The target is a globin from Catenulisporales, possibly a single domain of the full protein.

Target sequence: MSESQNQSQWERVGGEAAIKAVLDRFYEGVLDEPQLAGFFESVAVDDIKPHMAEVLQVVLGGPGARTDIDLAGYLTEAHADLGVSLSDFELTGKVLLDTLEEFSVPDDIVETIEGVLATVQPFVVAA

Starting minibinder sequence: MSKAMREIFARYIQIAKMLAPKGHPEADRVLRELEKAYNEGDEKKVRELYDEYLRVIREAQQQ

A model of the two together, with the target as the first chain:
Amino acid sequence: MSESQNQSQWERVGGEAAIKAVLDRFYEGVLDEPQLAGFFESVAVDDIKPHMAEVLQVVLGGPGARTDIDLAGYLTEAHADLGVSLSDFELTGKVLLDTLEEFSVPDDIVETIEGVLATVQPFVVAA
Amino acid sequence: MSKAMREIFARYIQIAKMLAPKGHPEADRVLRELEKAYNEGDEKKVRELYDEYLRVIREAQQQ
């Protein structure tokens, strides 16, 4: 009883299995966007998904989430030479949020992800 | 502050801490005030301080 009152957003969304399904659909959506698809010509999406899942585990408070990672350094280094515009970032965010809606993710979890997108933006978008 | 908003803001604060620049007094100050407002349940202040934190981080990242 008390355990259900303290469920993390990670557990509430359905944990690793649900997040993997969301990410599979999200990257399908990204690759279907002509504006975004070119960013993935030289990188396998299957190599990216585990890193994104780890970040979402941290964001949603999942058990075993690593809070000791250098998130700022990782994001900056991963995007440093890509030339991601604000428009590219915003479209990517829209695809993610549309995917979450498709999976009927609870509104509070969607709001958490929206706010985190705003926080990570300066580490992704090219100056 | 609702239970849902407490969870949302707890996540925001965790991520803000992970992204904070080392040895940055303004970021340190804003994070301390943000945690205080969160502990007091002052949702309006949390939102204001989070917006301030976003500005601090964006300025630090731009040089």
């Amino acid at each position: 009883m008390s355990e259900s009152q303290n469920q993390s957003q990670w557990e509430r969304v359905g944990g690793e299995a649900a997040i993997k399904a969301v990410l599979d659909r999200f990257y399908e959506g990204v690759l279907d966007e002509p504006q975004l698809a070119g960013f993935f010509e030289s990188v396998a999406v299957d190599d990216i998904k585990p890193h994104m899942a780890e970040v979402l585990q941290v964001v949603l408070g999942g058990p075993g989430a690593r809070t000791d990672i250098d998130l700022a350094g990782y994001l900056t280094e991963a995007h440093a030479d890509l030339g991601v515009s604000l428009s590219d970032f915003e479209l990517t965010g829209k695809v993610l949020l549309d995917t979450l809606e498709e999976f009927s993710v609870p509104d509070d979890i969607v709001e958490t992800i929206e706010g985190v997108l705003a926080t990570v933006q300066p580490f992704v978008v090219a100056a | 502050m609702s239970k849902a908003m407490r969870e949302i803001f707890a996540r925001y604060i965790q991520i803000a801490k992970m992204l904070a620049p080392k040895g940055h007094p303004e970021a340190d100050r804003v994070l301390r005030e943000l945690e205080k407002a969160y502990n007091e349940g002052d949702e309006k202040k949390v939102r204001e301080l989070y917006d301030e934190y976003l500005r601090v981080i964006r300025e630090a990242q731009q040089q």

All structures and changes in binding described here came from computation, not from measurement.

## L19H/R47N/I57Y

After L19H/R47N/I57Y, the binder was predicted to hold the target far more loosely than the starting sequence did, and it could not be placed reliably. In the parent, Leu19 had sat among the target's Leu71, Ala72, Thr119, Val120 and Phe123, Arg47 had formed a salt bridge with target Glu111, and Ile57 had touched target Pro122 and Phe123. A polar histidine probably suited that greasy patch poorly, although any of the substitutions could have contributed.

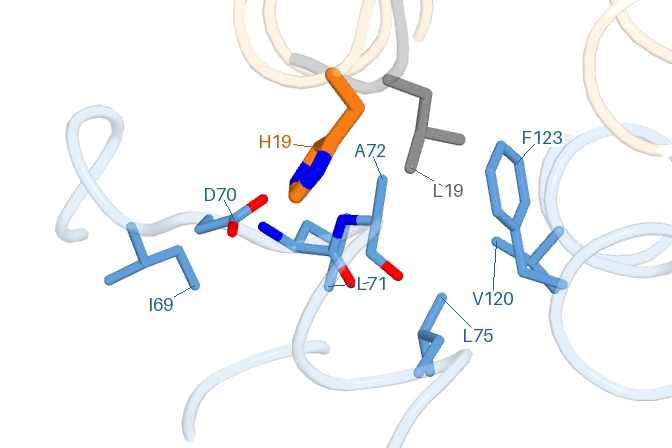
L19H laid onto the parent's pose near target Leu71, Val120 and Phe123, with the old side chain gray, the new one orange and target residues blue. Throughout, dashed lines are the polar contacts of just the one model drawn; a bond that most other predictions lack is treated as absent in the text.

## L54F

L54F seemed to diminish predicted affinity sharply. The binder's Leu54 had rested on target Ala118 and Thr119, whereas the mutant had no dependable binding mode. A rigid aromatic ring may have been too bulky for this spot on the target helix.

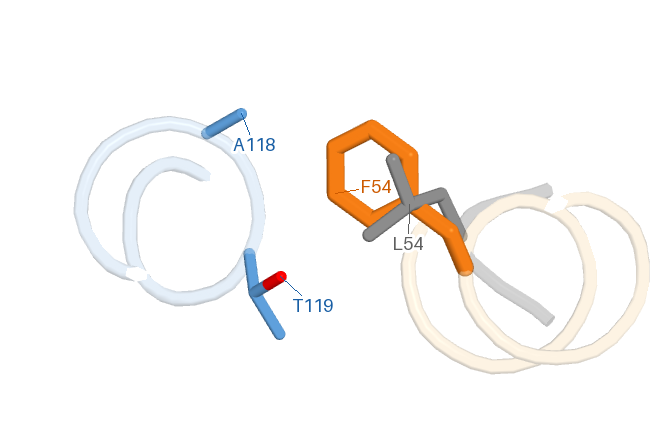
L54F beside target Ala118 and Thr119.

## R11K

The thing to know about R11K is that it greatly weakened the modelled interaction. The binder's Arg11 had lain against target Val59, Leu60, Gly61 and Thr112, and with lysine the placement became uncertain. Since the charge was conserved, arginine's reach and flat guanidinium group probably mattered.

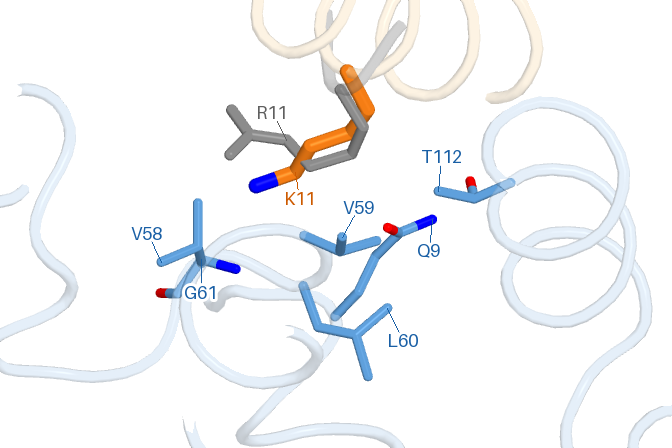
R11K near target Val59, Leu60, Gly61 and Thr112.

## Y12N

With Y12N, the predicted grip was far tighter than the parent's. The binder's Tyr12 had hydrogen-bonded to the backbone of target Glu111 and leaned on Thr112 and Gly115. Asparagine bonded to the Thr112 backbone instead and kept the Gly115 contact. Glycine leaves a helix backbone exposed, and a shorter side chain plausibly fitted against it more snugly. This mutant became the parent sequence.

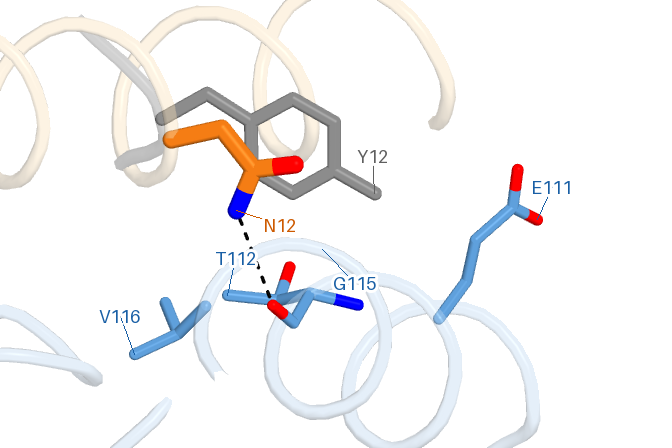
Y12N beside target Glu111, Thr112, Gly115 and Val116.

## R11K/I15S/M18I

R11K/I15S/M18I appeared to cost a great deal of predicted affinity, and no trustworthy complex emerged. On the binder's first helix, Ile15 had contacted target Val58, Val59, Leu71 and Val116, and Met18 had reached target Val58, Thr67, Ile69 and Leu71. Serine offered little to such nonpolar neighbors, but R11K had already been damaging alone, so the effects of the other two stayed unresolved.

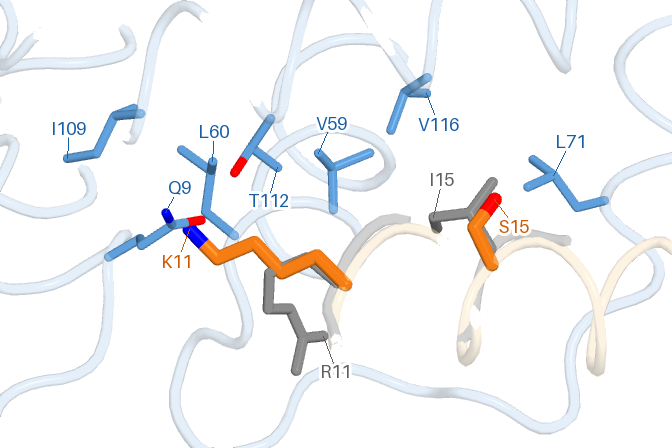
R11K and I15S laid onto the parent's pose near target Val59, Leu60, Leu71 and Val116.

## M18Q

M18Q weakened the computed interaction considerably. Where the binder's methionine had nestled against target Val58, Thr67, Ile69 and Leu71, glutamine only grazed Val58, Arg66 and Thr67. Binder Glu7 also lost touch with target Gln9. The two side chains are similar in length, which suggested that the site needed methionine's hydrophobic character.

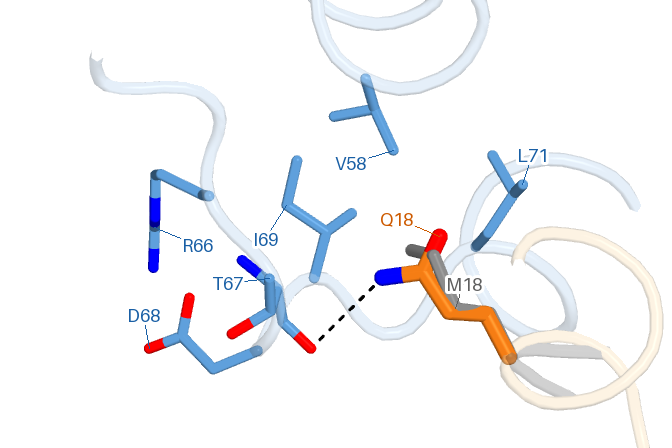
M18Q near target Val58, Thr67, Ile69 and Leu71.

## I8V

After I8V, the binder was expected to hold on much more tightly than the parent sequence did. Valine touched the same target residues as isoleucine, Asp108 and Glu111, but the surroundings changed. Binder Ala4 met target Asp108, binder Met5 met target Glu111, and binder Arg47 regained its salt bridge to Glu111. Trimming one carbon may have let this end of the helix settle closer. I8V was carried forward.

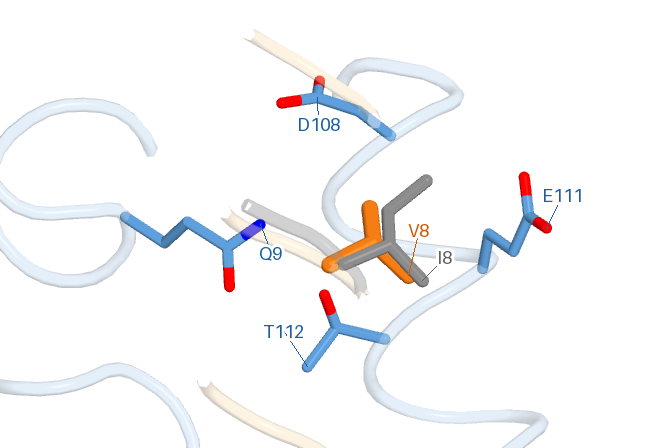
I8V beside target Asp108 and Glu111.

## Y50F

Y50F seemed to leave predicted affinity intact. On the binder's third helix, Tyr50 had hydrogen-bonded to target Thr119 and the Gly115 backbone, while phenylalanine merely brushed both. Binder Asn12 gained a bond to the backbone of target Val116, perhaps in compensation. The hydroxyl looked dispensable, but the parent was retained.

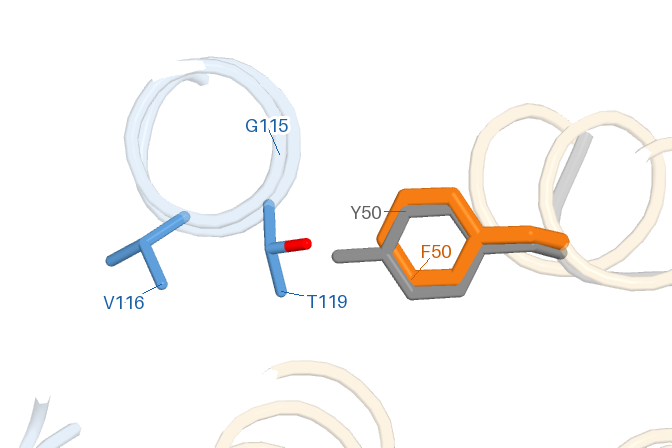
Y50F near target Gly115, Val116 and Thr119.

## Y50H

The main point about Y50H is that it weakened the predicted interaction. Histidine kept the hydrogen bond to target Thr119 but lost Gly115, and binder Ile15 slipped off target Val58, although binder Asn12 again bonded to the target's Val116 backbone. Since phenylalanine had been tolerated without either of tyrosine's bonds, poorer packing was a likelier cause than lost hydrogen bonding.

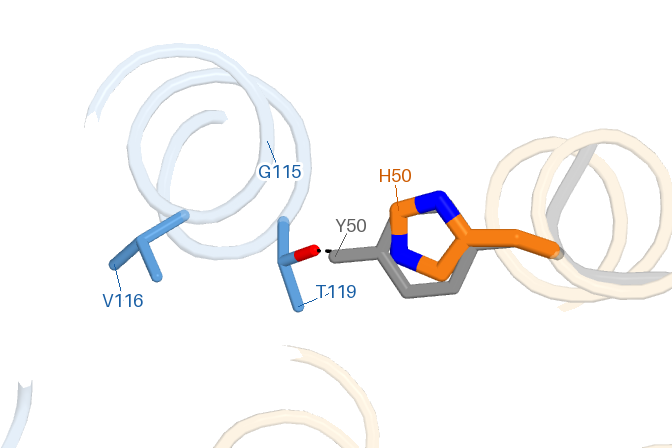
Y50H near target Gly115, Val116 and Thr119.

## Y50H/Y53F/I57L

With Y50H/Y53F/I57L, the modelled binder held the target more tightly than its parent did. The binder's Leu57 kept isoleucine's contacts with target Thr119 and Pro122 and added Phe123. Its His50 only skimmed target Gly115 and Thr119, and Phe53 lightly touched Thr119, where Tyr53 had made no lasting contact. The shifts at binder Asn12 and Ile15 recurred. Because Y50H alone had hurt, the gain presumably involved Y53F, I57L or both. All three entered the parent sequence.

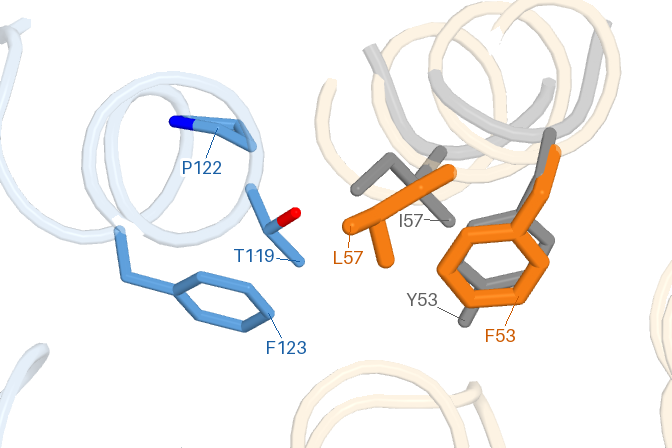
I57L and Y53F near target Thr119, Pro122 and Phe123.

## K3Q

K3Q appeared to leave computed affinity about where it was. The binder's Lys3 had had no regular partner, whereas glutamine touched target Gln5 and hydrogen-bonded to its backbone. An exposed bond between two chain ends was probably worth little, and the substitution was not kept.

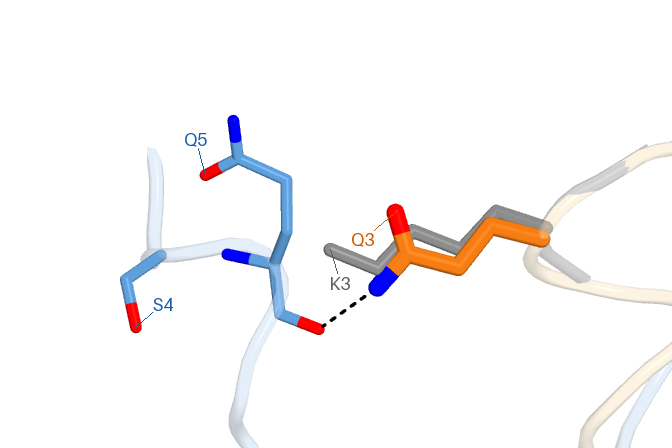
K3Q near target Ser4 and Gln5.

## V8T/L19V/R47H

V8T/L19V/R47H weakened the predicted interaction. The binder's Thr8 bonded to the backbone of target Asp108 and touched Glu111 and Thr112. However, its shorter Val19 no longer reached target Thr119 or Val120, His47 gave up the salt bridge to target Glu111, and Met5 lost Glu111 too. Together these losses apparently outweighed the new bond.

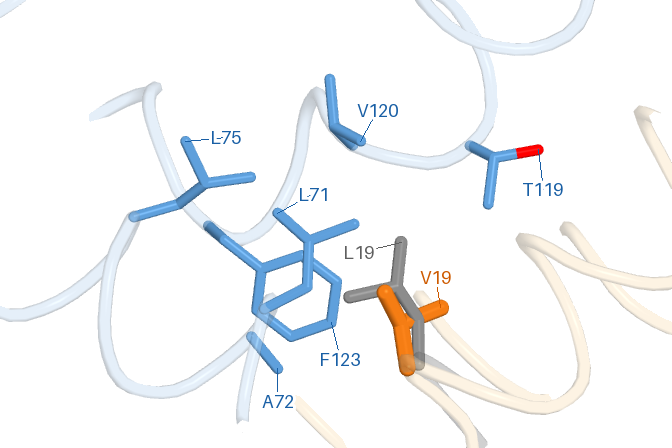
L19V among target Leu71, Ala72, Thr119, Val120 and Phe123.

## N12L/L57I/R58G

After N12L/L57I/R58G, the binder was predicted to hold on about as tightly as the parent, which stayed in place. Its Leu12 replaced asparagine's backbone hydrogen bonds with packing against target Thr112, Gly115 and Val116. Its Ile57 kept only target Phe123, and Gly58 lost arginine's bond to the target Ala118 backbone and most of its contact with Pro122. Either those contacts were expendable or leucine made up for them.

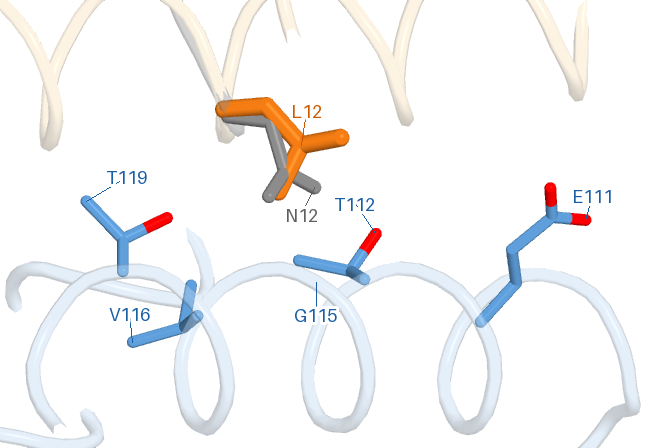
N12L beside target Thr112, Gly115 and Val116.

## R47Q/L54I/R58P

R47Q/L54I/R58P seemed to reduce predicted affinity severely. The binder's Gln47 lost the salt bridge to target Glu111, Ile54 kept target Ala118 but not Thr119, and Pro58 touched target Pro122 without bonding to Ala118. Binder Gln61 also left Pro122, and new contacts from binder Ile15 to target Leu71 and binder Phe53 to target Thr119 did not compensate. Proline may have distorted the third helix, though its effect was not isolated.

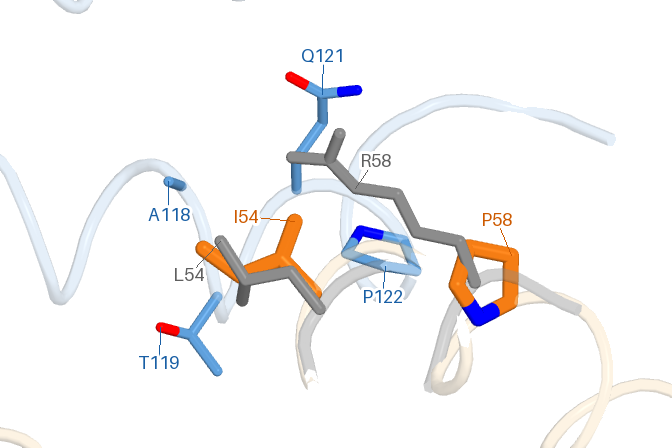
R58P and L54I near target Ala118, Thr119 and Pro122.

## A16F/L19K/Q61N

What stood out about A16F/L19K/Q61N was how much it weakened the modelled interaction, leaving the binder's position in doubt. In the parent, Ala16 had just grazed target Thr119, Leu19 had filled the patch around target Leu71 and Val120, and Gln61 had rested on target Pro122 and Phe123. A charge in that patch was a plausible liability, as was a large ring in place of alanine.

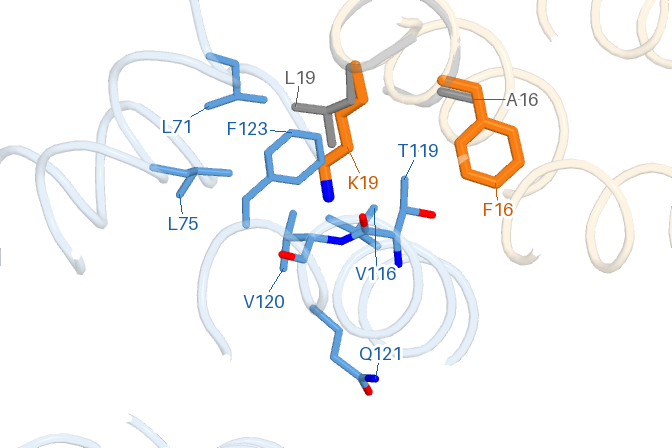
L19K and A16F laid onto the parent's pose near target Leu71, Thr119, Val120 and Phe123.

## Q61R

With Q61R, the predicted hold was about as tight as the parent's. Arginine preserved the binder's contacts with target Pro122 and Phe123 and added a hydrogen bond to target Thr76. That bond, at the edge of the interface, probably competed with water. The parent kept glutamine.

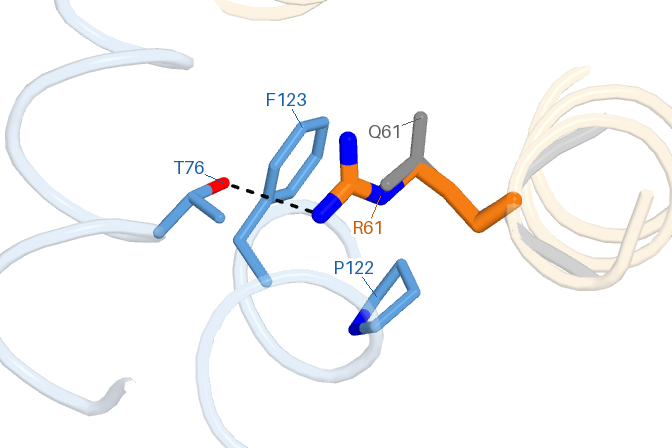
Q61R near target Thr76, Pro122 and Phe123.

## V8Y

V8Y appeared to diminish computed affinity drastically. The binder's valine had fitted against target Asp108 and Glu111, but tyrosine yielded no convincing arrangement. Together with the gain from I8V, this suggested that the position had little room to spare.

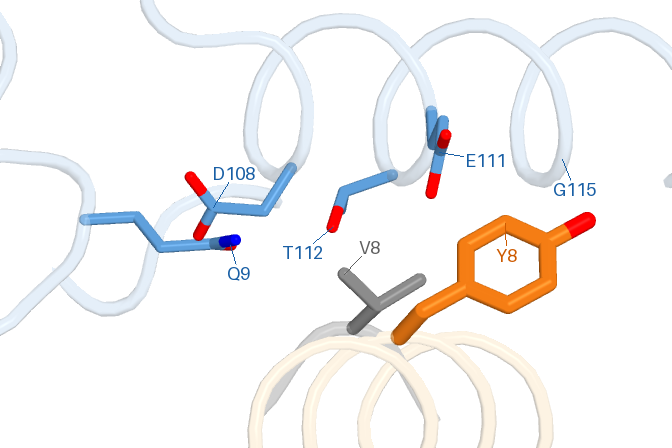
V8Y near target Asp108, Glu111 and Thr112.

## E7D/V8A/I15V

E7D/V8A/I15V greatly weakened the predicted interaction. The binder's Glu7 had touched target Gln9, whereas Asp7 sat close to the like charge of target Asp108. Binder Ala8 and Val15 kept their partners with smaller side chains, and binder Arg11 lost target Gly61. Repulsion and thinner packing could both have contributed.

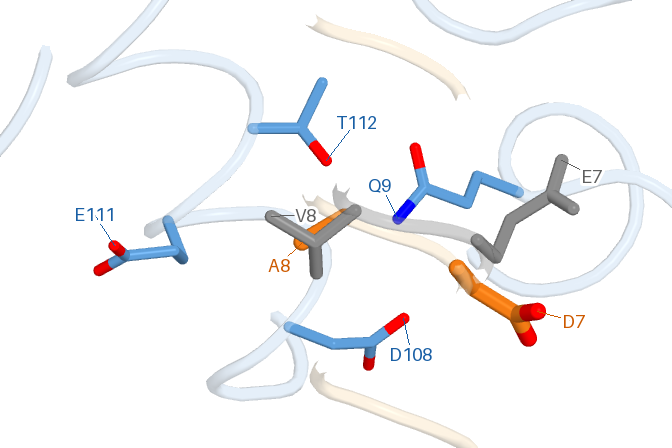
V8A and E7D near target Gln9, Asp108 and Glu111.

## N12Q/M18E/L54M

After N12Q/M18E/L54M, the binder was expected to hold on far more loosely than the parent sequence did, and its docking was unreliable. Its Asn12 had bonded to the backbone of target Thr112 and Val116, Met18 had lain on target Val58, Thr67 and Leu71, and Leu54 had covered target Ala118 and Thr119. Given the result of M18Q, glutamate at position 18 was a natural suspect, but the other substitutions were never tested separately.

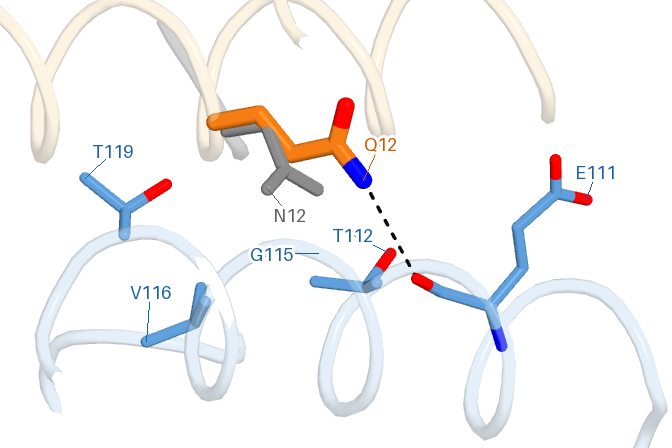
N12Q beside target Thr112, Gly115 and Val116.

## What the target wanted

The best design overall combined I8V/Y12N/Y50H/Y53F/I57L. It was predicted to bind far better than the starting sequence, and its interface was modelled with confidence.

Final sequence: MSKAMREVFARNIQIAKMLAPKGHPEADRVLRELEKAYNEGDEKKVRELHDEFLRVLREAQQQ

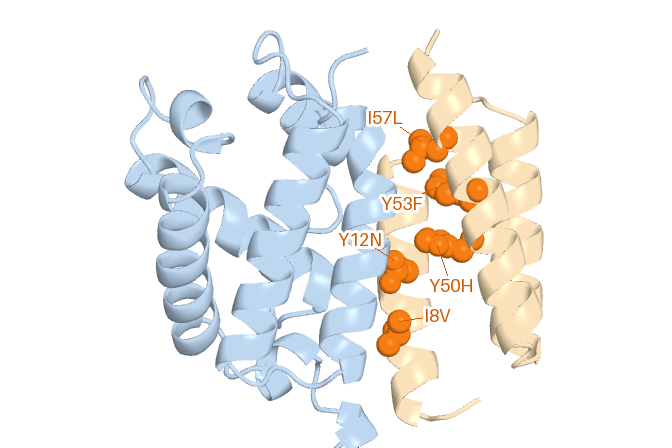
The final complex, with the target pale blue, the binder pale orange and the side chains that differ from the start as orange spheres.

On the binder's first helix, the predictions favored hydrophobic Ile15, Met18 and Leu19 against the target surface formed by Val58, Val59, Leu71, Val116, Val120 and Phe123. The evidence was direct for Met18, while positions 15 and 19 changed only in combinations. Arginine was preferred to lysine at position 11. The clearest gains came from smaller side chains facing the target helix from Asp108 to Val116: valine at position 8 and asparagine at position 12, where leucine was also tolerated in one combination.

On the third helix, the predictions favored leucine at position 54 over target Ala118 and Thr119, and an aliphatic residue at position 57 against target Phe123. Every mutant that replaced the binder's Arg47, the partner of target Glu111, fared worse, though each carried other substitutions. Histidine at binder position 50 was favorable only alongside Phe53 and Leu57.

The predictions argued against aromatic bulk at binder positions 8 and 54 and a polar residue at 18. Less directly, they argued against polar or charged residues at 15 and 19, aspartate at 7 and proline at 58. Extra hydrogen bonds at the rim, from positions 3 and 61, brought no predicted benefit.